Scientist: The target is a Toprim domain-containing protein from Herelleviridae, with this sequence: MVSVFIVEGWNDDKQLKFTYPDKLETIVTNGTKWHWKIRDKIQAKLDEGKQVYILTDPDAPGQAIADWLKSFFPELVQIDVPKEKACCMTGKRMKYGVEYMSRKDIRDMIGHLID

The starting minibinder is: MSIPEQMKKIYEEYGLGDLFNDIMEVVALAPEAERSFMYMASQFLKNVSGMSKQEISELLKAIADIMRNMGEEIKERMRKANQ

Modelled complex:
Amino acid sequence: MVSVFIVEGWNDDKQLKFTYPDKLETIVTNGTKWHWKIRDKIQAKLDEGKQVYILTDPDAPGQAIADWLKSFFPELVQIDVPKEKACCMTGKRMKYGVEYMSRKDIRDMIGHLID
Amino acid sequence: MSIPEQMKKIYEEYGLGDLFNDIMEVVALAPEAERSFMYMASQFLKNVSGMSKQEISELLKAIADIMRNMGEEIKERMRKANQ
Repeated sequence: MVSVFIVEGWNDDKQLKFTYPDKLETIVTNGTKWHWKIRDKIQAKLDEGKQVYILTDPDAPGQAIADWLKSFFPELVQIDVPKEKACCMTGKRMKYGVEYMSRKDIRDMIGHLID
Repeated sequence: MSIPEQMKKIYEEYGLGDLFNDIMEVVALAPEAERSFMYMASQFLKNVSGMSKQEISELLKAIADIMRNMGEEIKERMRKANQ
């Protein structure tokens, strides 16, 4: 069974799947109108016996989402995203997310959770 | 001082008192909303001294957004139960 990673955006999903094609699943929190569907999606993966990890952005909103998820699923493990490797200067603002990580840094971060 | 009292003070200090009032309305809807708020708030309070003012403002707004979405879920569930 493949591991499931909870990410904030579809660009995070794309970068993970670029690194590990057909080797992982994601649950994307962005783009749902109802947060209640996210809990159902997570519960379904847990019921299938899959390992589910929190891989939200290493910034304030990402940590709030992680803490919210843990309030319902205290067993979920949050992956420590290396902030210095997950950043990109866009205009005059630093942005954070798995989408900005190199494939090598993604492999270093979660490779032990694949296969 | 209780966690809600500490959070109220911080929200008001950042000019976000209206957001705190919105959070408390959601907290009143269901025990699960109170549990989520208390957990997020406790984690925030543990880490706030190491945060910049911009980071604190962003996190206060993120908590409020999460609670608002949760409130909408709870209200929708209540509406369906009454059909």

Colleague: The structures here are computed, so every effect on binding is a prediction rather than a measurement.

Scientist: So if I introduce Y39M, M40I and E73T into the binder, does predicted binding go down?

Colleague: Yes, it is predicted to drop sharply. In the parent sequence, Y39 and M40 on helix 3 together cover target D67, W68, K70 and S71, while E73 on helix 4 holds target W36 and forms a salt bridge with R39. The variant cannot be placed reliably, and no single replacement can be blamed.

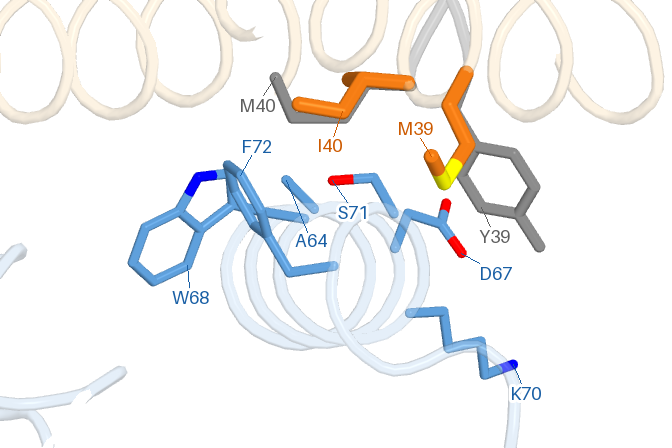
Y39M and M40I overlaid on the parent's pose near target D67, W68 and S71, with old side chains gray, new ones orange and target residues blue. In every panel, a dashed line is a polar contact in that particular model; a bond that most other predictions lack is treated as absent in the text.

Scientist: Is modelled binding to the target enhanced by the I66M, R77K, K80R variant?

Colleague: No, it is greatly diminished in the model. Methionine keeps the isoleucine's contacts with target A64, I65 and W68 and adds T32, but binder A62 leaves target P61. The two basic replacements change little, so perhaps flexible methionine fits this hydrophobic patch less well than branched isoleucine.

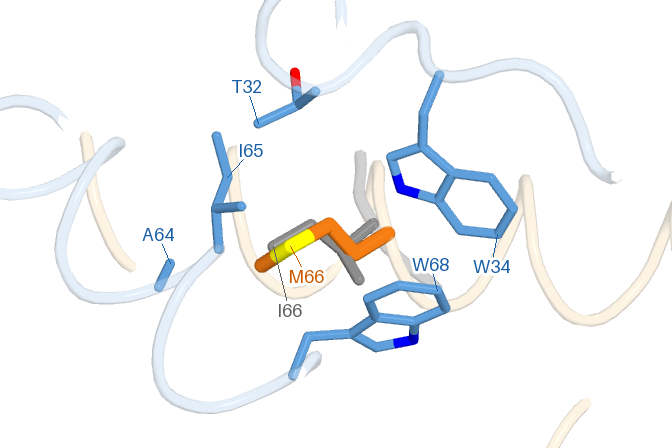
I66M among target T32, A64, I65 and W68.

Scientist: Explain what K8R and N47R do to predicted binding.

Colleague: They are predicted to enhance it, and this becomes the parent sequence. Binder N47 has no lasting contact, whereas arginine reaches target Q63 and forms a salt bridge with D67. Position 8 stays off the interface, so that new charge pair is the likelier cause.

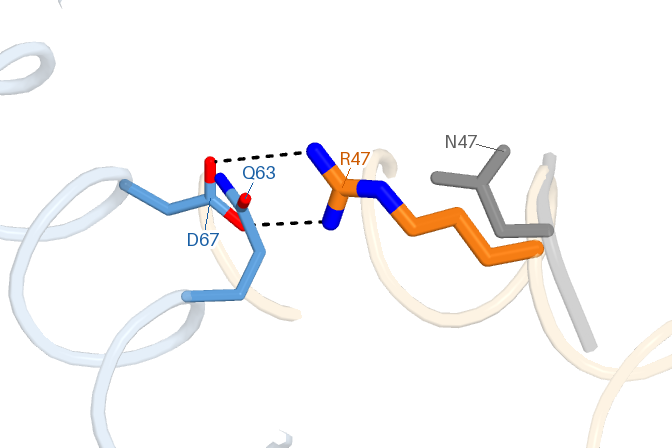
N47R beside target Q63 and D67.

Scientist: Tell me what E32K, R47H and E58P do to computed affinity for the target.

Colleague: They lower computed affinity severely, leaving no dependable placement. Lysine would face target R39 with a like charge, histidine probably gives up the bridge to target D67, and proline could distort helix 4. Any of these may contribute.

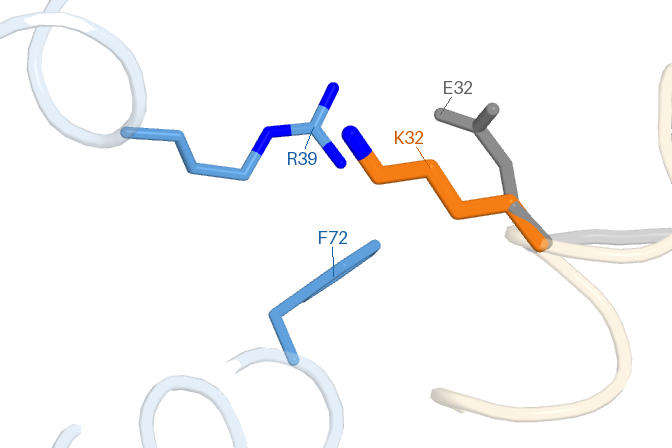
E32K overlaid on the parent's pose near target R39 and F72.

Scientist: Do E58V, I66L and E73L render the binder less effective at binding in the model?

Colleague: Yes, far less effective, by prediction. Valine gains a firmer contact with target P61, but binder L66 loses target W34, as does binder N69. Binder L73 lies against target H35 and W36 but cannot pair with R39. The added nonpolar contacts apparently fail to repay those losses.

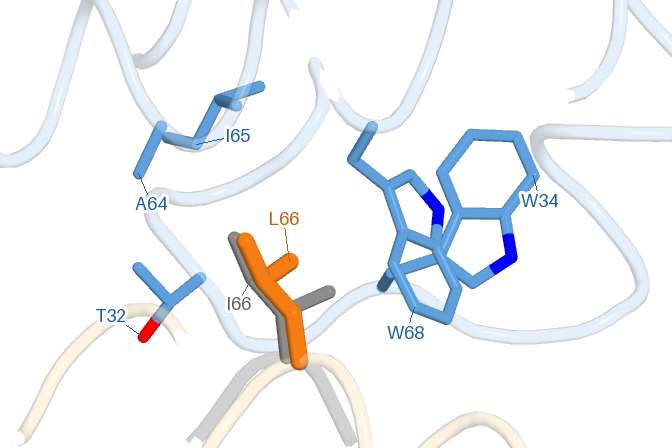
I66L among target T32, W34, I65 and W68.

Scientist: So if I introduce I66W and E73V, does expected binding go down?

Colleague: Yes, it is expected to drop steeply, and the binder finds no convincing position. Tryptophan may be too bulky for the site that isoleucine fills between target W34, I65 and W68, and valine removes the charge that pairs with target R39.

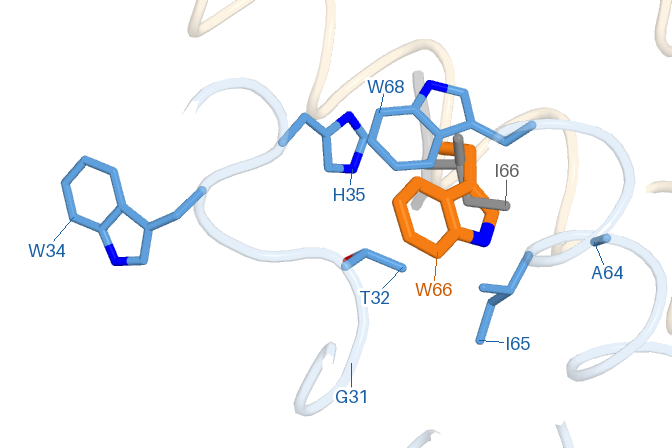
I66W with target T32, W34, I65 and W68.

Scientist: Is predicted binding enhanced by the S36V, A62H variant?

Colleague: No, it is predicted to be much diminished. Valine touches target S71 and F72 without serine's hydrogen bond, and histidine still meets target P61. Elsewhere, binder N69, M70 and E73 lose target W34, F72 and R39, respectively, suggesting that the larger side chains push helix 4 out of place.

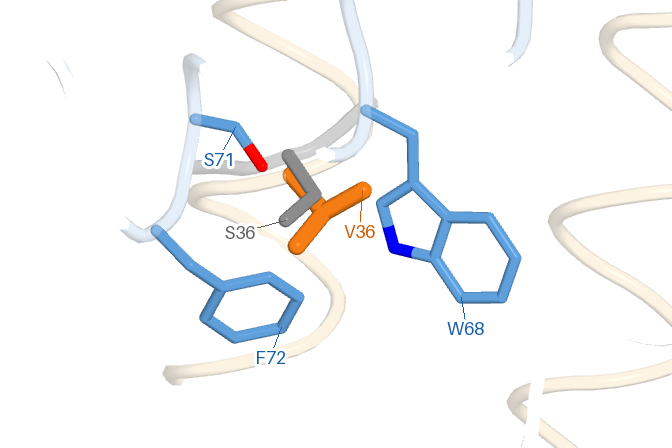
S36V beside target W68, S71 and F72.

Scientist: Explain what R47L and E73V do to modelled binding.

Colleague: They impair it badly in the model. Leucine only grazes target Q63, and valine rests against target W34 and W36. The salt bridges they formerly made to target D67 and R39 are both gone, and hydrophobic contact seems a poor substitute.

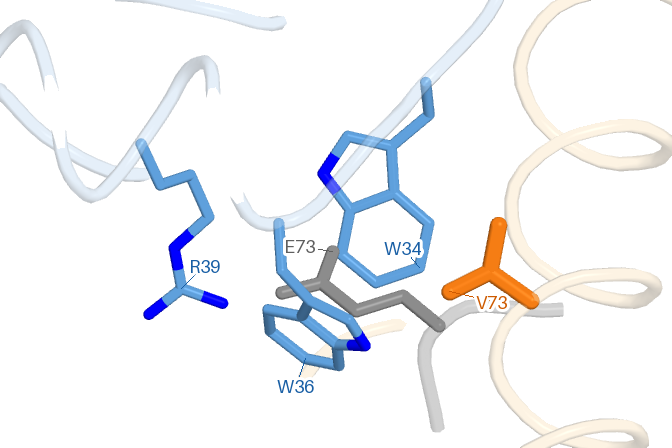
E73V near target W34, W36 and R39.

Scientist: Tell me what E32A and E76L do to predicted affinity.

Colleague: They leave predicted affinity about unchanged, so the parent sequence stays. Alanine gives up the bridge to target R39 and most contact with F72, while position 76 skims target W36 either way. That bridge looks dispensable, perhaps because binder E73 also pairs with R39.

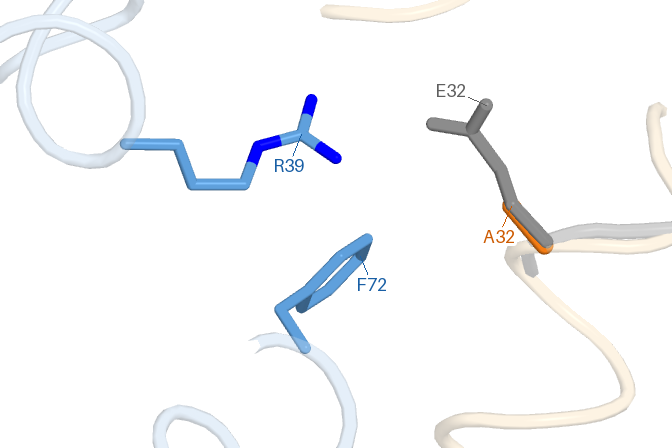
E32A near target R39 and F72.

Scientist: Do M40A, Q54S and E55R render the binder less effective at binding, by prediction?

Colleague: Yes, the prediction is much less effective binding, with no trustworthy arrangement. In the parent sequence, Q54 and E55 only brush the target, whereas M40 lies against target D67 and W68. Alanine would leave that surface uncovered, a plausible cause, though the charge reversal at 55 could also matter.

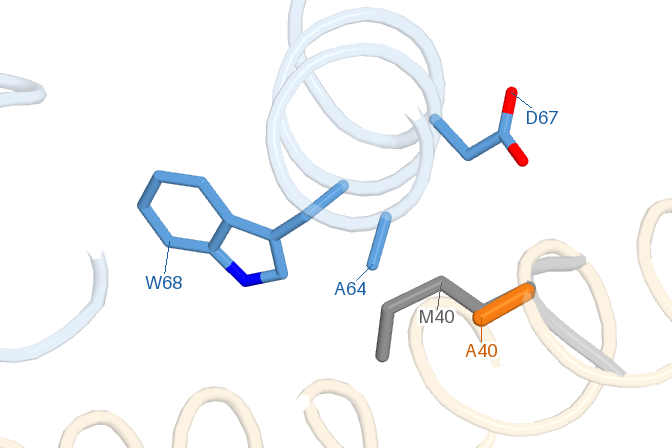
M40A overlaid on the parent's pose near target A64, D67 and W68.

Scientist: So if I introduce M40R and E58L, does computed binding go down?

Colleague: Yes, computed binding drops heavily, again without a reliable placement. Binder E58 is peripheral in the parent sequence, so I suspect the arginine, which would put a charge where nonpolar methionine covers target W68.

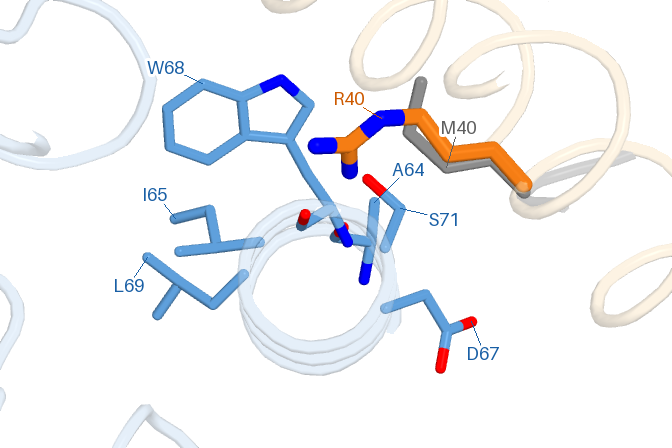
M40R overlaid on the parent's pose near target A64, D67, W68 and S71.

Scientist: Is modelled binding enhanced by the E32R, Q54N variant?

Colleague: No, modelled binding is diminished. Position 54 loses only a glancing contact with target R93, but position 32 now sets a positive charge beside target R39. Since alanine is tolerated there, repulsion explains this better than the missing bridge does.

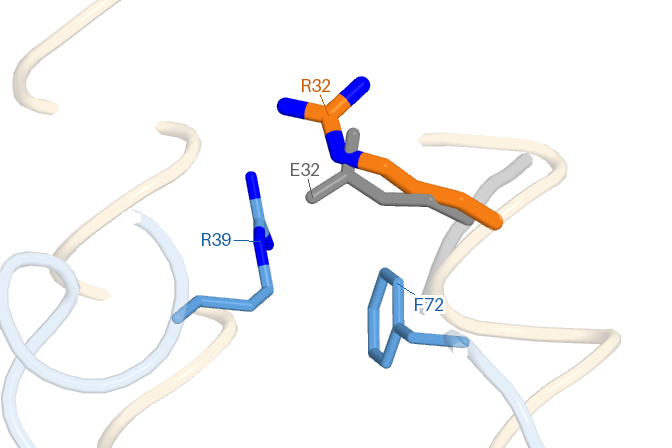
E32R near target R39 and F72.

Scientist: Explain what M40L and Q54E do to expected binding.

Colleague: They are expected to impair it. Leucine still meets target D67 and W68, but binder Y39 loses target K70, and position 54 drifts from target R93. Methionine's unbranched shape may matter as well as its hydrophobicity.

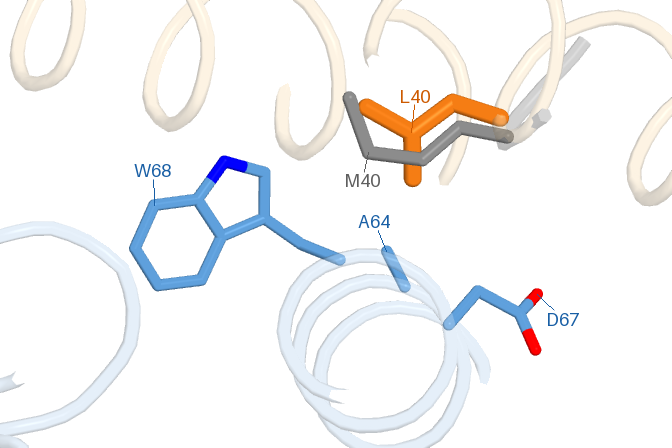
M40L beside target A64, D67 and W68.

Scientist: Tell me what S36R and M70P do to modelled affinity.

Colleague: They lower modelled affinity greatly. Arginine keeps contact with target F72 and hydrogen-bonds to the S71 backbone, but proline gives up methionine's hold on F72 and probably disturbs helix 4. Consistent with that, binder I66 loses target W34, and binder E73 loses its bridge to target R39.

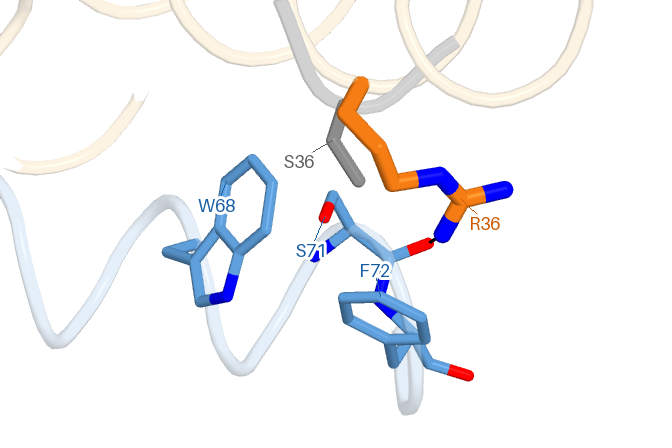
S36R beside target W68, S71 and F72.

Scientist: Do S36A and M78R render the binder less effective at binding in the model?

Colleague: No, it is predicted to be more effective, and both join the parent sequence. Alanine keeps target F72 without the hydrogen bond to S71, while position 78 has no lasting contact either way. Binder D65 now reaches target T32, and binder R77 rests on target W36 and hydrogen-bonds to its backbone. A small residue at 36 may let the helices settle better, though neither replacement is tested alone.

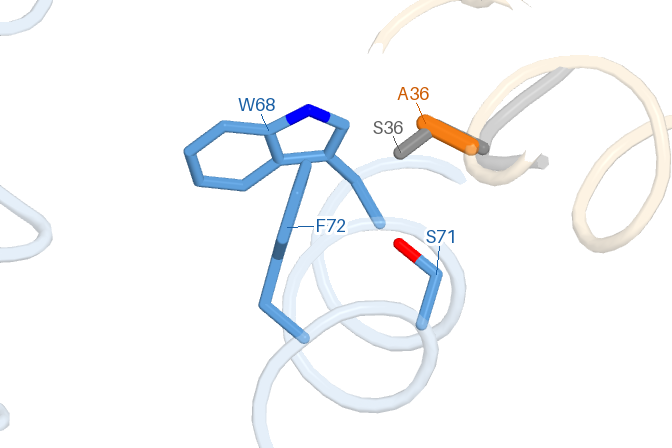
S36A beside target W68, S71 and F72.

Scientist: So if I introduce L19D, Q43N and L59G, does predicted binding go down?

Colleague: No, predicted binding goes up, and all three are carried forward. Position 19 is off the interface, and asparagine keeps glutamine's contact with target D67. Glycine sheds most of leucine's contact with target A60 and A64, yet binder E55 gains a bridge to target K83, and binder E58 settles against target P61. Removing bulk may allow a closer approach.

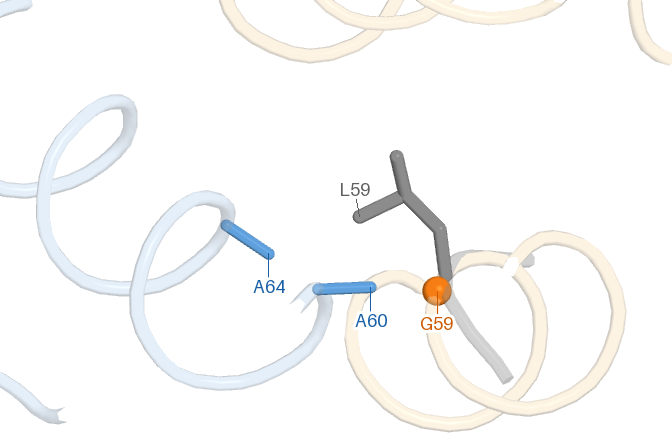
L59G near target A60 and A64.

Scientist: Is computed binding enhanced by the R47M, E58R, E73D variant?

Colleague: No, computed binding is diminished. Methionine keeps target Q63 but loses the D67 bridge. Arginine pairs with target D59 but faces R93, the glutamate's former partner, with a like charge, and binder E55 loses target K83. Aspartate retains target W36 and R39, so the other two replacements look more suspect.

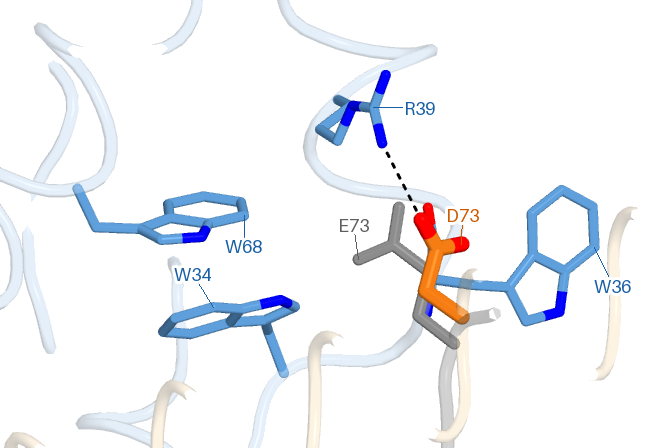
E73D near target W34, W36 and R39.

Scientist: Explain what N43K and K80V do to predicted binding.

Colleague: They leave predicted binding essentially unchanged, and neither is kept. Lysine touches target D67 as asparagine does, without forming a salt bridge, and valine preserves the contact with target W36. Both positions seem tolerant.

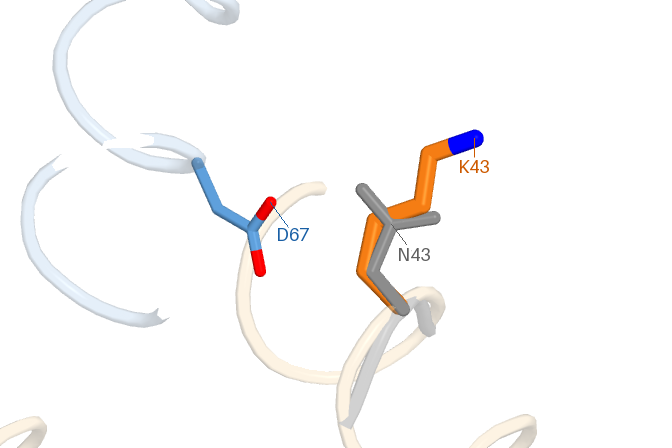
N43K beside target D67.

Scientist: Tell me what E76F and R77Q do to expected affinity.

Colleague: Expected affinity stays about level, so the parent sequence stands. Phenylalanine lies against target W36, as glutamate does. Glutamine loses the hydrogen bond to that residue's backbone and a bridge to target D40, but also removes a positive charge near target R39. These effects may offset one another.

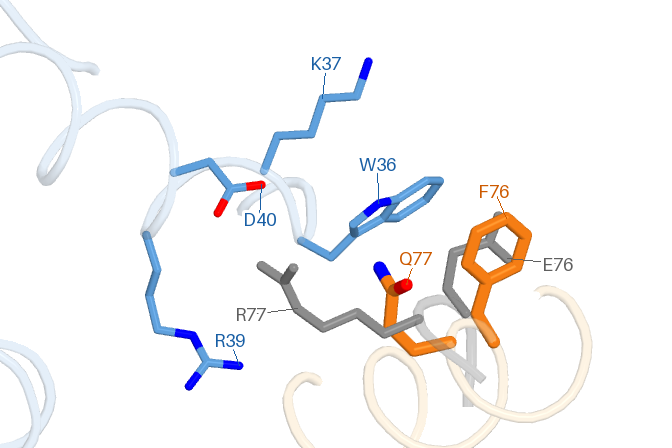
R77Q and E76F near target W36, R39 and D40.

Scientist: Which design comes out best overall?

Colleague: The one carrying K8R, L19D, S36A, Q43N, N47R, L59G and M78R. It is predicted to bind far better than the start, with a confidently modelled interface: MSIPEQMRKIYEEYGLGDDFNDIMEVVALAPEAERAFMYMASNFLKRVSGMSKQEISEGLKAIADIMRNMGEEIKERRRKANQ

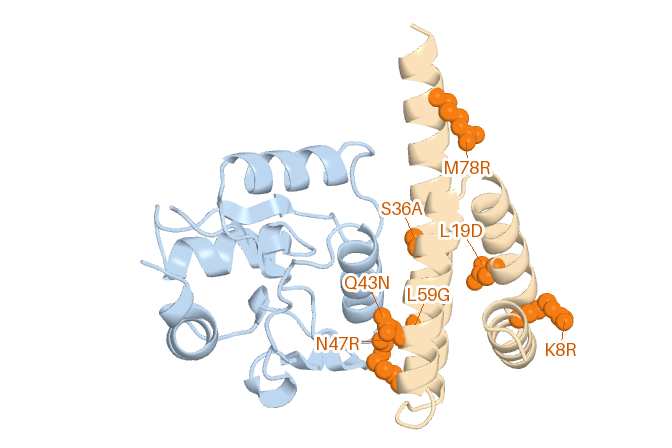
The final complex, with the target pale blue, the binder pale orange and side chains that differ from the start as orange spheres.

Scientist: What does this target want from a binder?

Colleague: The predictions favor a closely fitted nonpolar center on helices 3 and 4. Binder M40 covers target W68, I66 fills the patch around target W34, I65 and W68, and M70 meets target F72, with binder Y39 alongside on target D67, K70 and S71. Small residues at binder positions 36 and 59 accompany improvements.

Around that center, they favor complementary charges: binder R47 for target D67 and an acid at 73 for target R39, supported by binder E55 and E58 facing target K83 and R93. Binder positions 43, 76 and 80 appear more forgiving, and 32 accepts alanine.

They argue against a positive charge at 32, reshaping 40 or 66, added bulk at 36, proline in helix 4, and trading the salt bridges at 47 and 73 for hydrophobic contacts. Because every variant combines replacements, each of these single-position preferences remains an inference.